# Shaping a minibinder against a response regulator receiver domain

A phenylalanine in a lysine-proline-phenylalanine loop marks this site on a response regulator receiver domain-containing protein from Sphingobacteriaceae. Beside it runs a helix that mixes aspartates with hydrophobic side chains. All structures and binding effects here are computed, and none has been tested by experiment.

Target sequence: MKKLIYVLEDDEDIRDILSIFFSDFDLEVKTFEDIKGFKEVMEISIPDLYILDINLPDGSGLDLADCIAAKDSTKNIPILLMSAHMNTQDISDSKFIKGFIQKPFDLYFMKEKVMELLAAS

Starting binder, 64 residues: MPRKYRIPDFLLDIATGEISEESIEEAIEESNSEEDRKFLERLLEYTKSERLREIARKILEEMQ

Backbone model:
């Protein structure tokens, strides 16, 4: 069956581009524009991978990644972070944060990382 | 590393402000695949963003 990825990104154009791009690879994509909407489904519908923007209008994707890692229902689901900054020293050695993708992205590089993480699960 | 622009990457760079819409002609000269056309057609059916729709239509018209 199709793998499900959750994408948290506040820019509508980026969300739409990512949704269509990943649908080409037999993936189901759900997108969220803010942390509030994400949290409403977080324990109800569990994806195979989270892709989180670090900078969001209502908080930090890093804090959200910690929240995901703290819950039994989601702690083993891999997390990719998206950031405008290349400072990897701010990322903890969490085993659930499996990667870091700097904006602006190479979508095909991002796709390779996504498929790698989905295959390892 | 310079890679040949594919239309999905090009659109993302426009959306993030990395490049301007005035680069559309250049991108089309470097990409003209059936996969790119299908991507644009599906994006047009999906998106509610009028800005993104206008950009996608321009690219499709020039791909012919």
């Amino acid at each position: 069956m199709k793998k499900l990825i959750y994408v948290l990104e506040d820019d509508e154009d980026i969300r739409d581009i990512l949704s269509i791009f990943f649908s080409d690879f037999d993936l189901e994509v759900k997108t969220f524009e803010d942390i509030k909407g994400f949290k409403e489904v977080m324990e109800i519908s569990i994806p195979d991978l989270y892709i989180l923007d670090i900078n969001l209008p209502d908080g930090s994707g890093l804090d959200l990644a910690d929240c995901i890692a703290a819950k039994d229902s989601t702690k083993n689901i891999p997390i990719l972070l998206m950031s405008a900054h290349m400072n990897t020293q701010d990322i903890s050695d969490s085993k659930f944060i499996k990667g870091f993708i700097q904006k602006p992205f190479d979508l095909y590089f991002m796709k390779e990382k996504v498929m790698e993480l989905l295959a390892a699960s | 590393m310079p890679r040949k622009y594919r239309i999905p990457d090009f659109l993302l760079d426009i959306a993030t402000g990395e490049i301007s819409e005035e680069s559309i002609e250049e991108a089309i000269e470097e990409s003209n695949s059936e996969e790119d056309r299908k991507f644009l057609e599906r994006l047009l059916e999906y998106t509610k963003s009028e800005r993104l729709r206008e950009i996608a239509r321009k690219i499709l018209e020039e791909m012919q």

The binder's first helix lies near the target's Phe105 loop, while its third helix and the start of its fourth follow the target helix from Asp13 to Asp24. Every change is made in the binder, and each variant is compared with the reference, the best design so far.

## Along the target's acidic helix

Changing leucine 52 to lysine is predicted to diminish binding sharply. Leu52, in the fourth helix, rests against the target's Asp13 and Ile17. Lysine forms salt bridges with target Asp13 and Asp16, but the binder's Leu11, Leu43 and Tyr46 lose contacts. The ion pairs probably cannot repay putting a charge beside a hydrophobic patch.

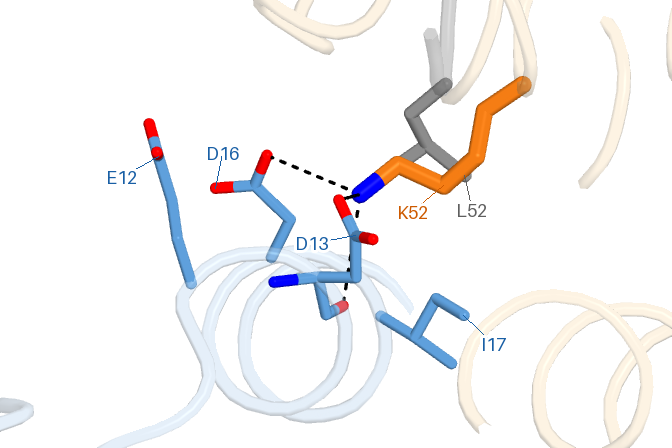
Leucine 52 to lysine near Asp13, Asp16 and Ile17, with the old side chain gray, the new one orange and target residues blue. Here and below, any dashes link polar atoms that lie close in one sampled model; only those that persist from model to model count as bonds in the text.

Tyrosine 46 to methionine with leucine 52 to methionine is predicted to be tolerated, and the reference stays. Tyr46, in the third helix, covers the target's Asp16, Ser19 and Ile20 and hydrogen bonds to that serine. Met46 keeps only target Ile20, and Met52 only target Asp13. Flexible, nonpolar methionine may be an adequate filler despite these losses.

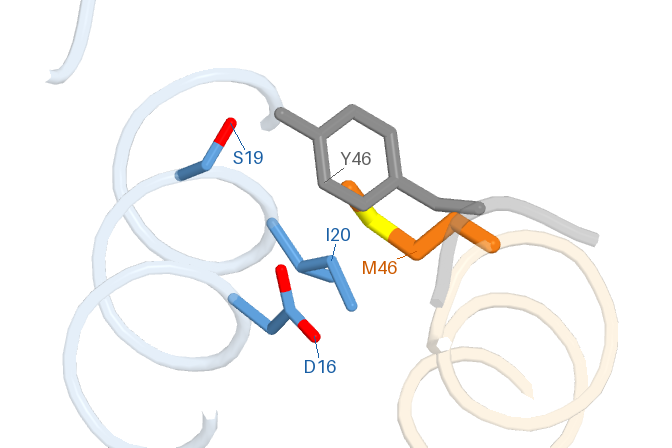
Tyrosine 46 to methionine beside target Asp16, Ser19 and Ile20.

With leucine 11 to asparagine and arginine 42 to isoleucine, predicted affinity falls steeply. The variant cannot be placed reliably, so its contacts are unknown. In the reference, Leu11 touches the target's Ile17, while Arg42 lies against target Ile20 and pairs with Asp24. Losing either role could be responsible.

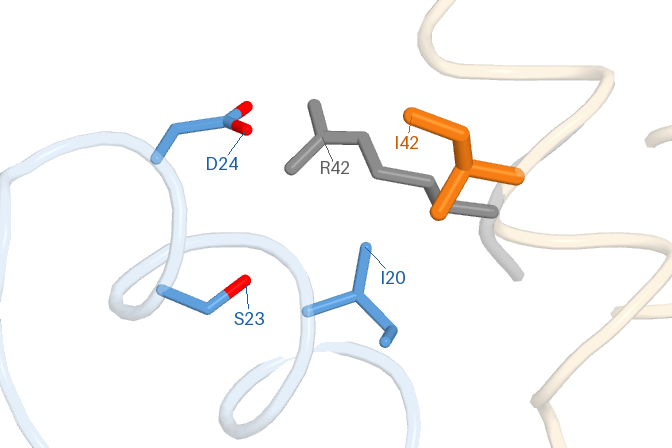
Arginine 42 to isoleucine, overlaid on the earlier design's pose, near target Ile20, Ser23 and Asp24.

Tyrosine 46 to alanine plus serine 49 to aspartate is predicted to weaken binding. Alanine reaches only the target's Ile20. In the following loop, Ser49's hydrogen bond to target Asp13 gives way to a meeting of negative charges. Lost surface and repulsion are both plausible costs.

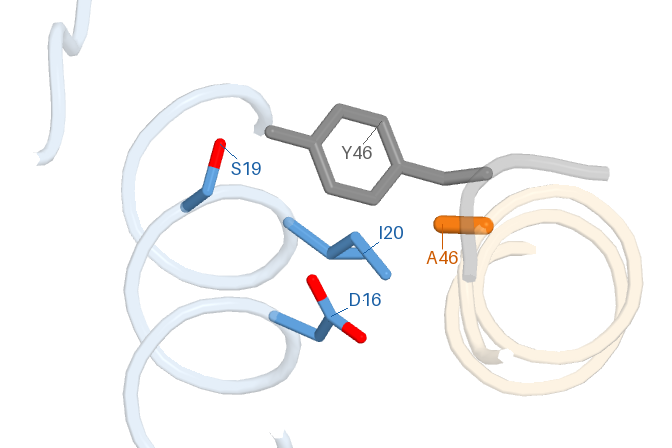
Tyrosine 46 to alanine near target Asp16, Ser19 and Ile20.

## The Phe105 loop and the Ile20 surface

Lysine 4 to arginine with aspartate 9 to asparagine is predicted to boost binding, and becomes the reference. Asp9, in the first helix, sits close to the target's similarly charged Asp106. Asparagine hydrogen bonds to it instead, while keeping the bond to target Leu107's backbone. Lys4 has no stable partner, whereas Arg4 lies against target Tyr108 and bonds to Asp106 through its backbone. Relieved repulsion is an attractive explanation, though either change may contribute.

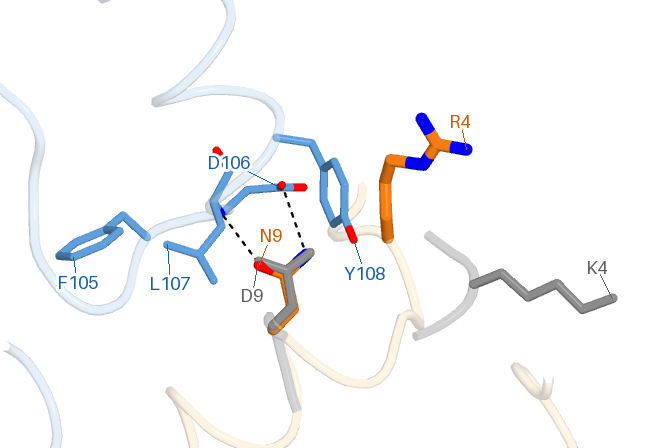
Aspartate 9 to asparagine and lysine 4 to arginine around target Asp106, Leu107 and Tyr108.

Predicted affinity falls when the only change is tyrosine 46 to glutamine. Glutamine retains the target's Ile20 but leaves Asp16 and Ser19, and the binder's N-terminus loses contacts too. Since methionine shed the same local contacts without apparent cost, hydrophobic bulk may matter more than tyrosine's hydrogen bond.

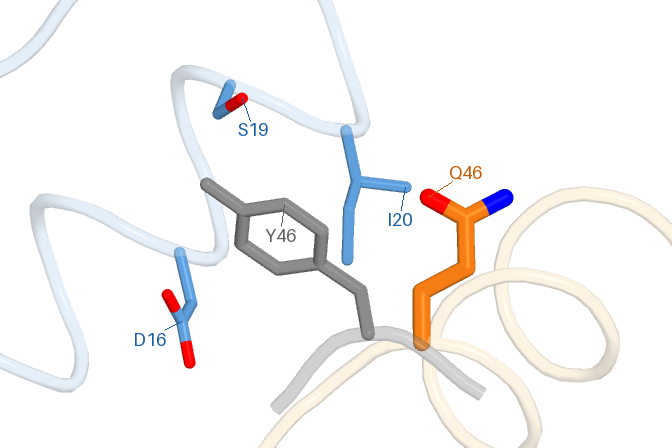
Tyrosine 46 to glutamine beside target Asp16, Ser19 and Ile20.

Combining tyrosine 46 to glutamine with arginine 51 to tyrosine is also predicted to be damaging. Gln46 again meets only the target's Ile20, and Tyr51 just grazes target Asp13, where arginine makes a salt bridge. Glutamine alone is already unfavorable, so Tyr51's share is unclear.

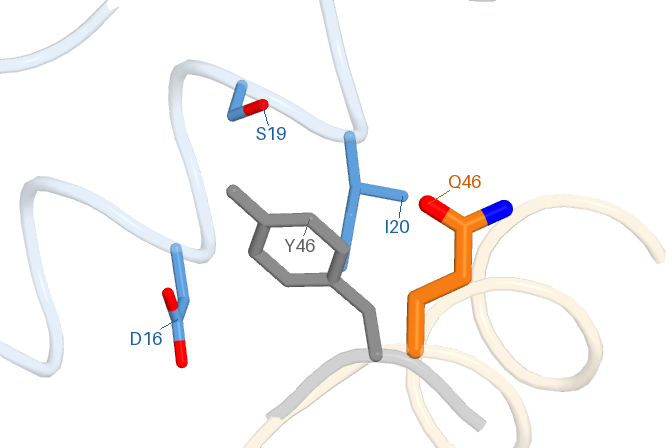
Tyrosine 46 to glutamine, from the paired variant, near target Asp16, Ser19 and Ile20.

## Around Asp13 and Ile17

Alanine 15 to valine is predicted to strengthen binding and is carried forward. This first-helix alanine scarcely reaches the target's Asp13 and Ile17, while valine settles against both. Its extra methyl groups probably fill a small gap.

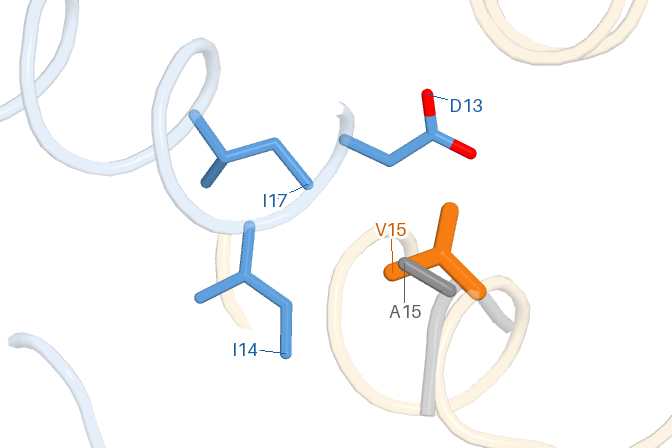
Alanine 15 to valine among target Asp13, Ile14 and Ile17.

The variant with arginine 6 to glutamine and leucine 43 to tyrosine is predicted to bind more weakly. Gln6 still touches the target's Tyr108 but lacks arginine's hydrogen bond to it. Tyr43 keeps target Ile17 and Ile20 but loses Asp16, and the binder's Leu11 and Val15 come off that same Ile17. The larger ring may crowd this cluster.

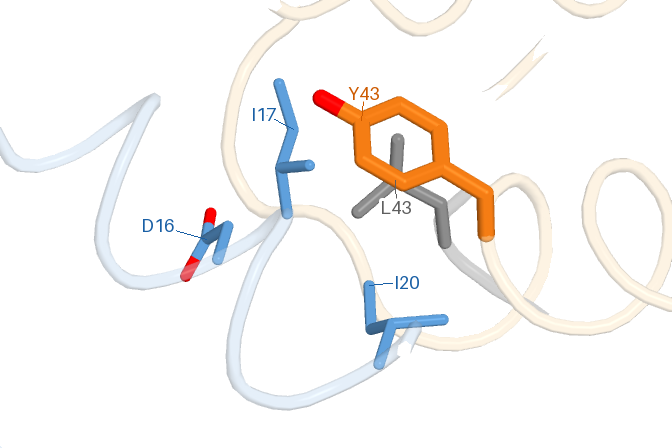
Leucine 43 to tyrosine against target Asp16, Ile17 and Ile20.

A large fall in predicted affinity follows valine 15 to tyrosine with leucine 52 to histidine. Tyr15 touches the same target residues as valine. His52 hydrogen bonds to the target's Asp13 and Asp16 but abandons Ile17. As with lysine, polar bonds seem a poor exchange for leucine's fit, although tyrosine's bulk may also hurt.

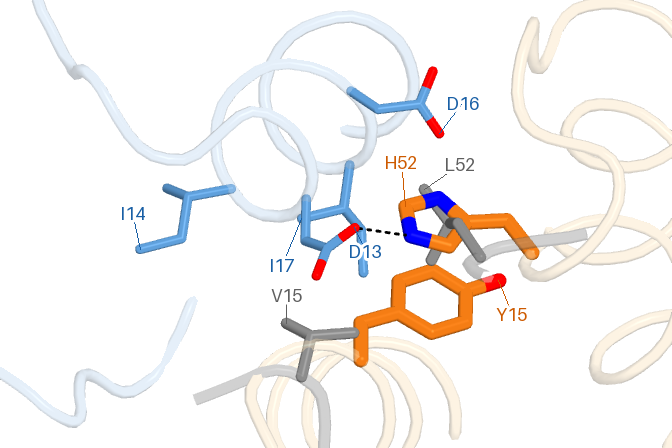
Leucine 52 to histidine and valine 15 to tyrosine near target Asp13, Asp16 and Ile17.

## The rim, from Glu12 to Glu112

Lysine 48 to threonine leaves predicted affinity about level and is not kept. This loop lysine only brushes the target's Glu12 and Asp16. Threonine hydrogen bonds to that glutamate, but such a peripheral bond probably gains little over bonding to water.

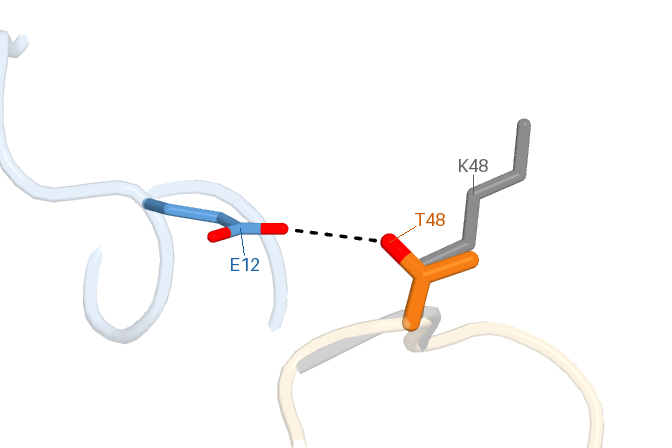
Lysine 48 to threonine beside target Glu12.

Arginine 3 to lysine is predicted to be tolerated, and the reference is unchanged. In the current model, Arg3 makes only slight contact with the target's Asp106, and lysine finds no lasting partner. There seems little to lose here.

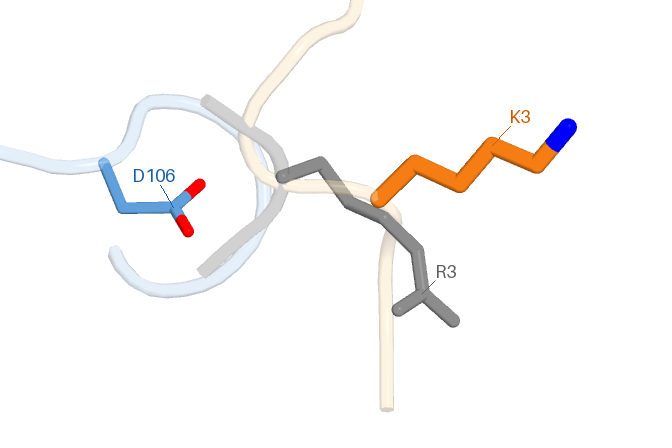
Arginine 3 to lysine near target Asp106.

Together, tyrosine 5 to arginine, isoleucine 28 to valine and arginine 51 to histidine are predicted to be advantageous, and all enter the reference. Positions 5 and 28 have no consistent target contact before or after. His51 replaces the salt bridge to the target's Asp13 with a hydrogen bond. Meanwhile the binder's Arg4 gains a salt bridge to target Glu112, and its Val15 slips off target Ile17. The contacts do not single out a cause.

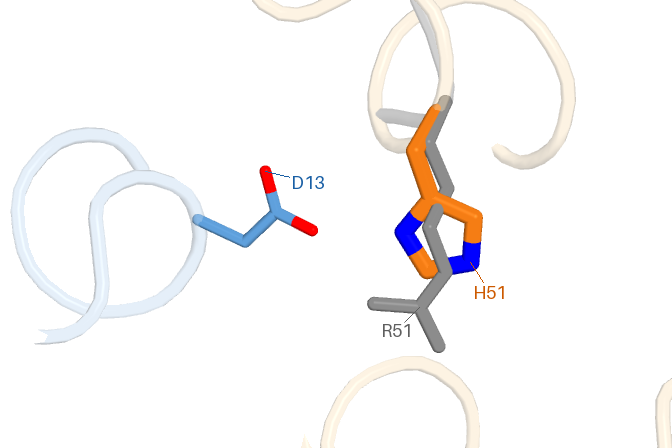
Arginine 51 to histidine beside target Asp13.

## Phe21 and the neighboring hydrophobic surface

Proline 8 to leucine with arginine 37 to lysine is predicted to diminish binding. Pro8, early in the first helix, touches the target's Phe21 and Tyr108, and leucine trades the latter for Leu107. Position 37 stays clear of the target, while binder Arg42 loses its hydrogen bond to target Ser23.

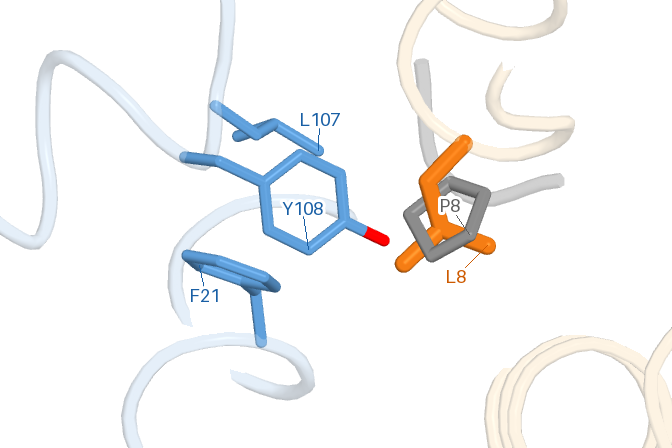
Proline 8 to leucine among target Phe21, Leu107 and Tyr108.

Pairing proline 8 to leucine with histidine 51 to tyrosine is likewise predicted to weaken binding. Leu8 now reaches the target's Phe21, Leu107 and Tyr108, but Tyr51 gives up the hydrogen bond to target Asp13. Both Leu8 variants decline, suggesting that proline's rigidity helps shape the helix start, though neither isolates it.

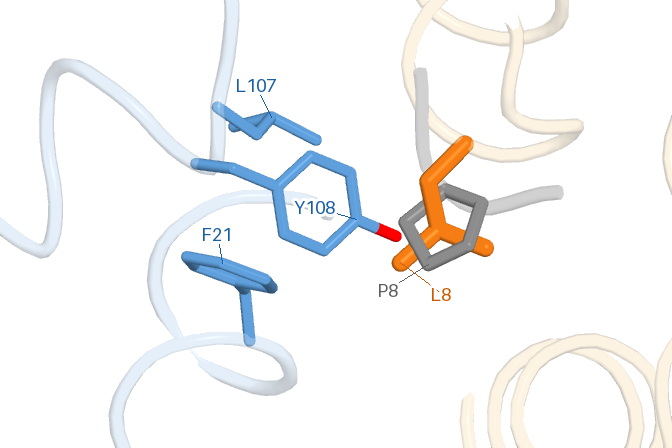
Proline 8 to leucine, from the Tyr51 variant, near target Phe21, Leu107 and Tyr108.

Aspartate 36 to tyrosine with leucine 52 to isoleucine is predicted to be severely damaging. Either residue at 36 only skims the target's Tyr108. Ile52 keeps target Asp13 and Ile17 and adds Asp16, yet binder Arg3 and Arg4 lose hydrogen bonds to the target loop. The local contacts do not explain the drop, though isoleucine's branching near the backbone may fit poorly.

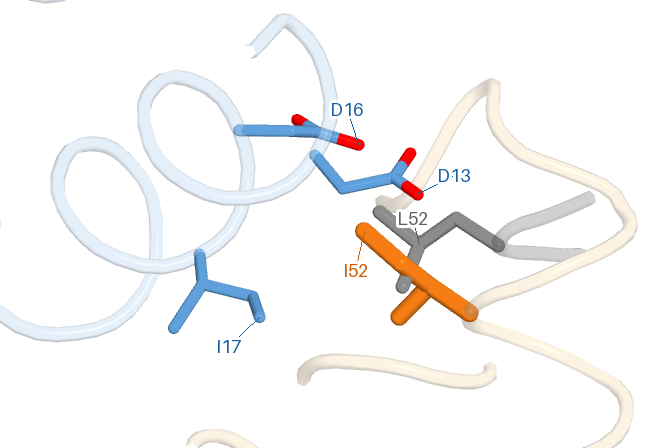
Leucine 52 to isoleucine beside target Asp13, Asp16 and Ile17.

Predicted affinity hardly moves with phenylalanine 39 to glutamine and lysine 48 to threonine, so neither is adopted. In the third helix, Gln39 keeps phenylalanine's contacts with the target's Ile20 and Phe21 and adds a hydrogen bond to Asp24. Thr48 again bonds to target Glu12. Since threonine alone is neutral, position 39 appears not to need a ring.

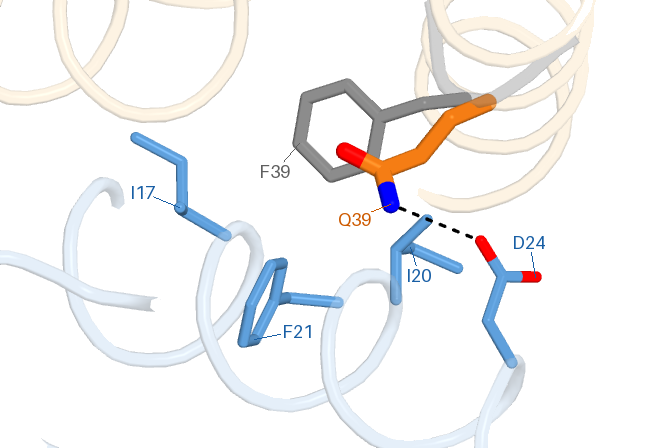
Phenylalanine 39 to glutamine near target Ile20, Phe21 and Asp24.

The variant combining phenylalanine 39 to leucine, arginine 42 to lysine and leucine 52 to phenylalanine is predicted to bind far more weakly. Leu39 preserves the contacts with the target's Ile20 and Phe21. Lys42 keeps the salt bridge to target Asp24 but loses Ile20 and Ser23. Phe52 adds target Asp16 to leucine's contacts, yet may be too large. The loss cannot be assigned to one change.

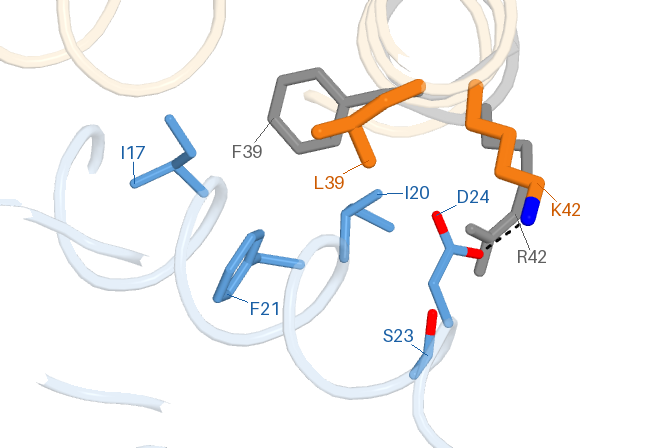
Arginine 42 to lysine and phenylalanine 39 to leucine near target Ile20, Phe21, Ser23 and Asp24.

## The assembled interface

The best design carries Arg4, Arg5, Asn9, Val15, Val28 and His51. It has a confidently modeled interface and is predicted to bind much more tightly than the start.

Final sequence: MPRRRRIPNFLLDIVTGEISEESIEEAVEESNSEEDRKFLERLLEYTKSEHLREIARKILEEMQ

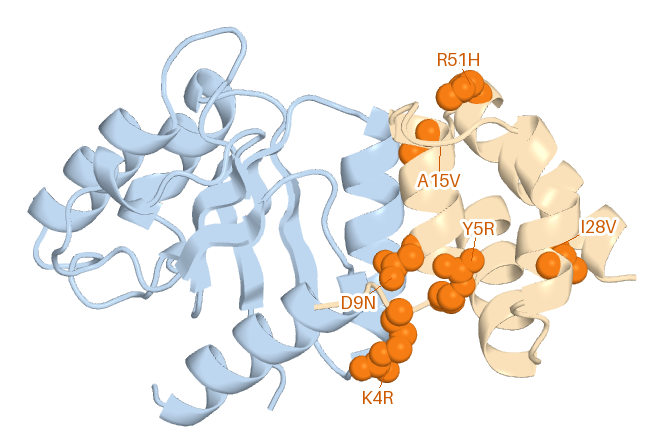
The final complex, with the target pale blue, the binder pale orange and side chains that differ from the start as orange spheres.

The predictions favor a closely fitted hydrophobic center over the target's Ile17, Ile20 and Phe21, built from binder Pro8, Leu11, Leu43 and Leu52, with valine at 15 and a large side chain such as tyrosine at 46. Position 52 looks the most demanding: only methionine appears in a tolerated variant, while charged, polar, beta-branched and aromatic replacements all accompany large predicted losses.

Around that center, the models favor neutral hydrogen-bond donors facing the target's aspartates, with Asn9 at Asp106 and Ser49 and His51 at Asp13. Binder Arg4 and Arg42 each combine packing with a salt bridge, to target Glu112 and Asp24 respectively. Positions 3, 39 and 48 appear more forgiving. The predictions argue against acidic side chains facing target aspartates, small or polar replacements at 46, and giving up central packing to gain polar bonds.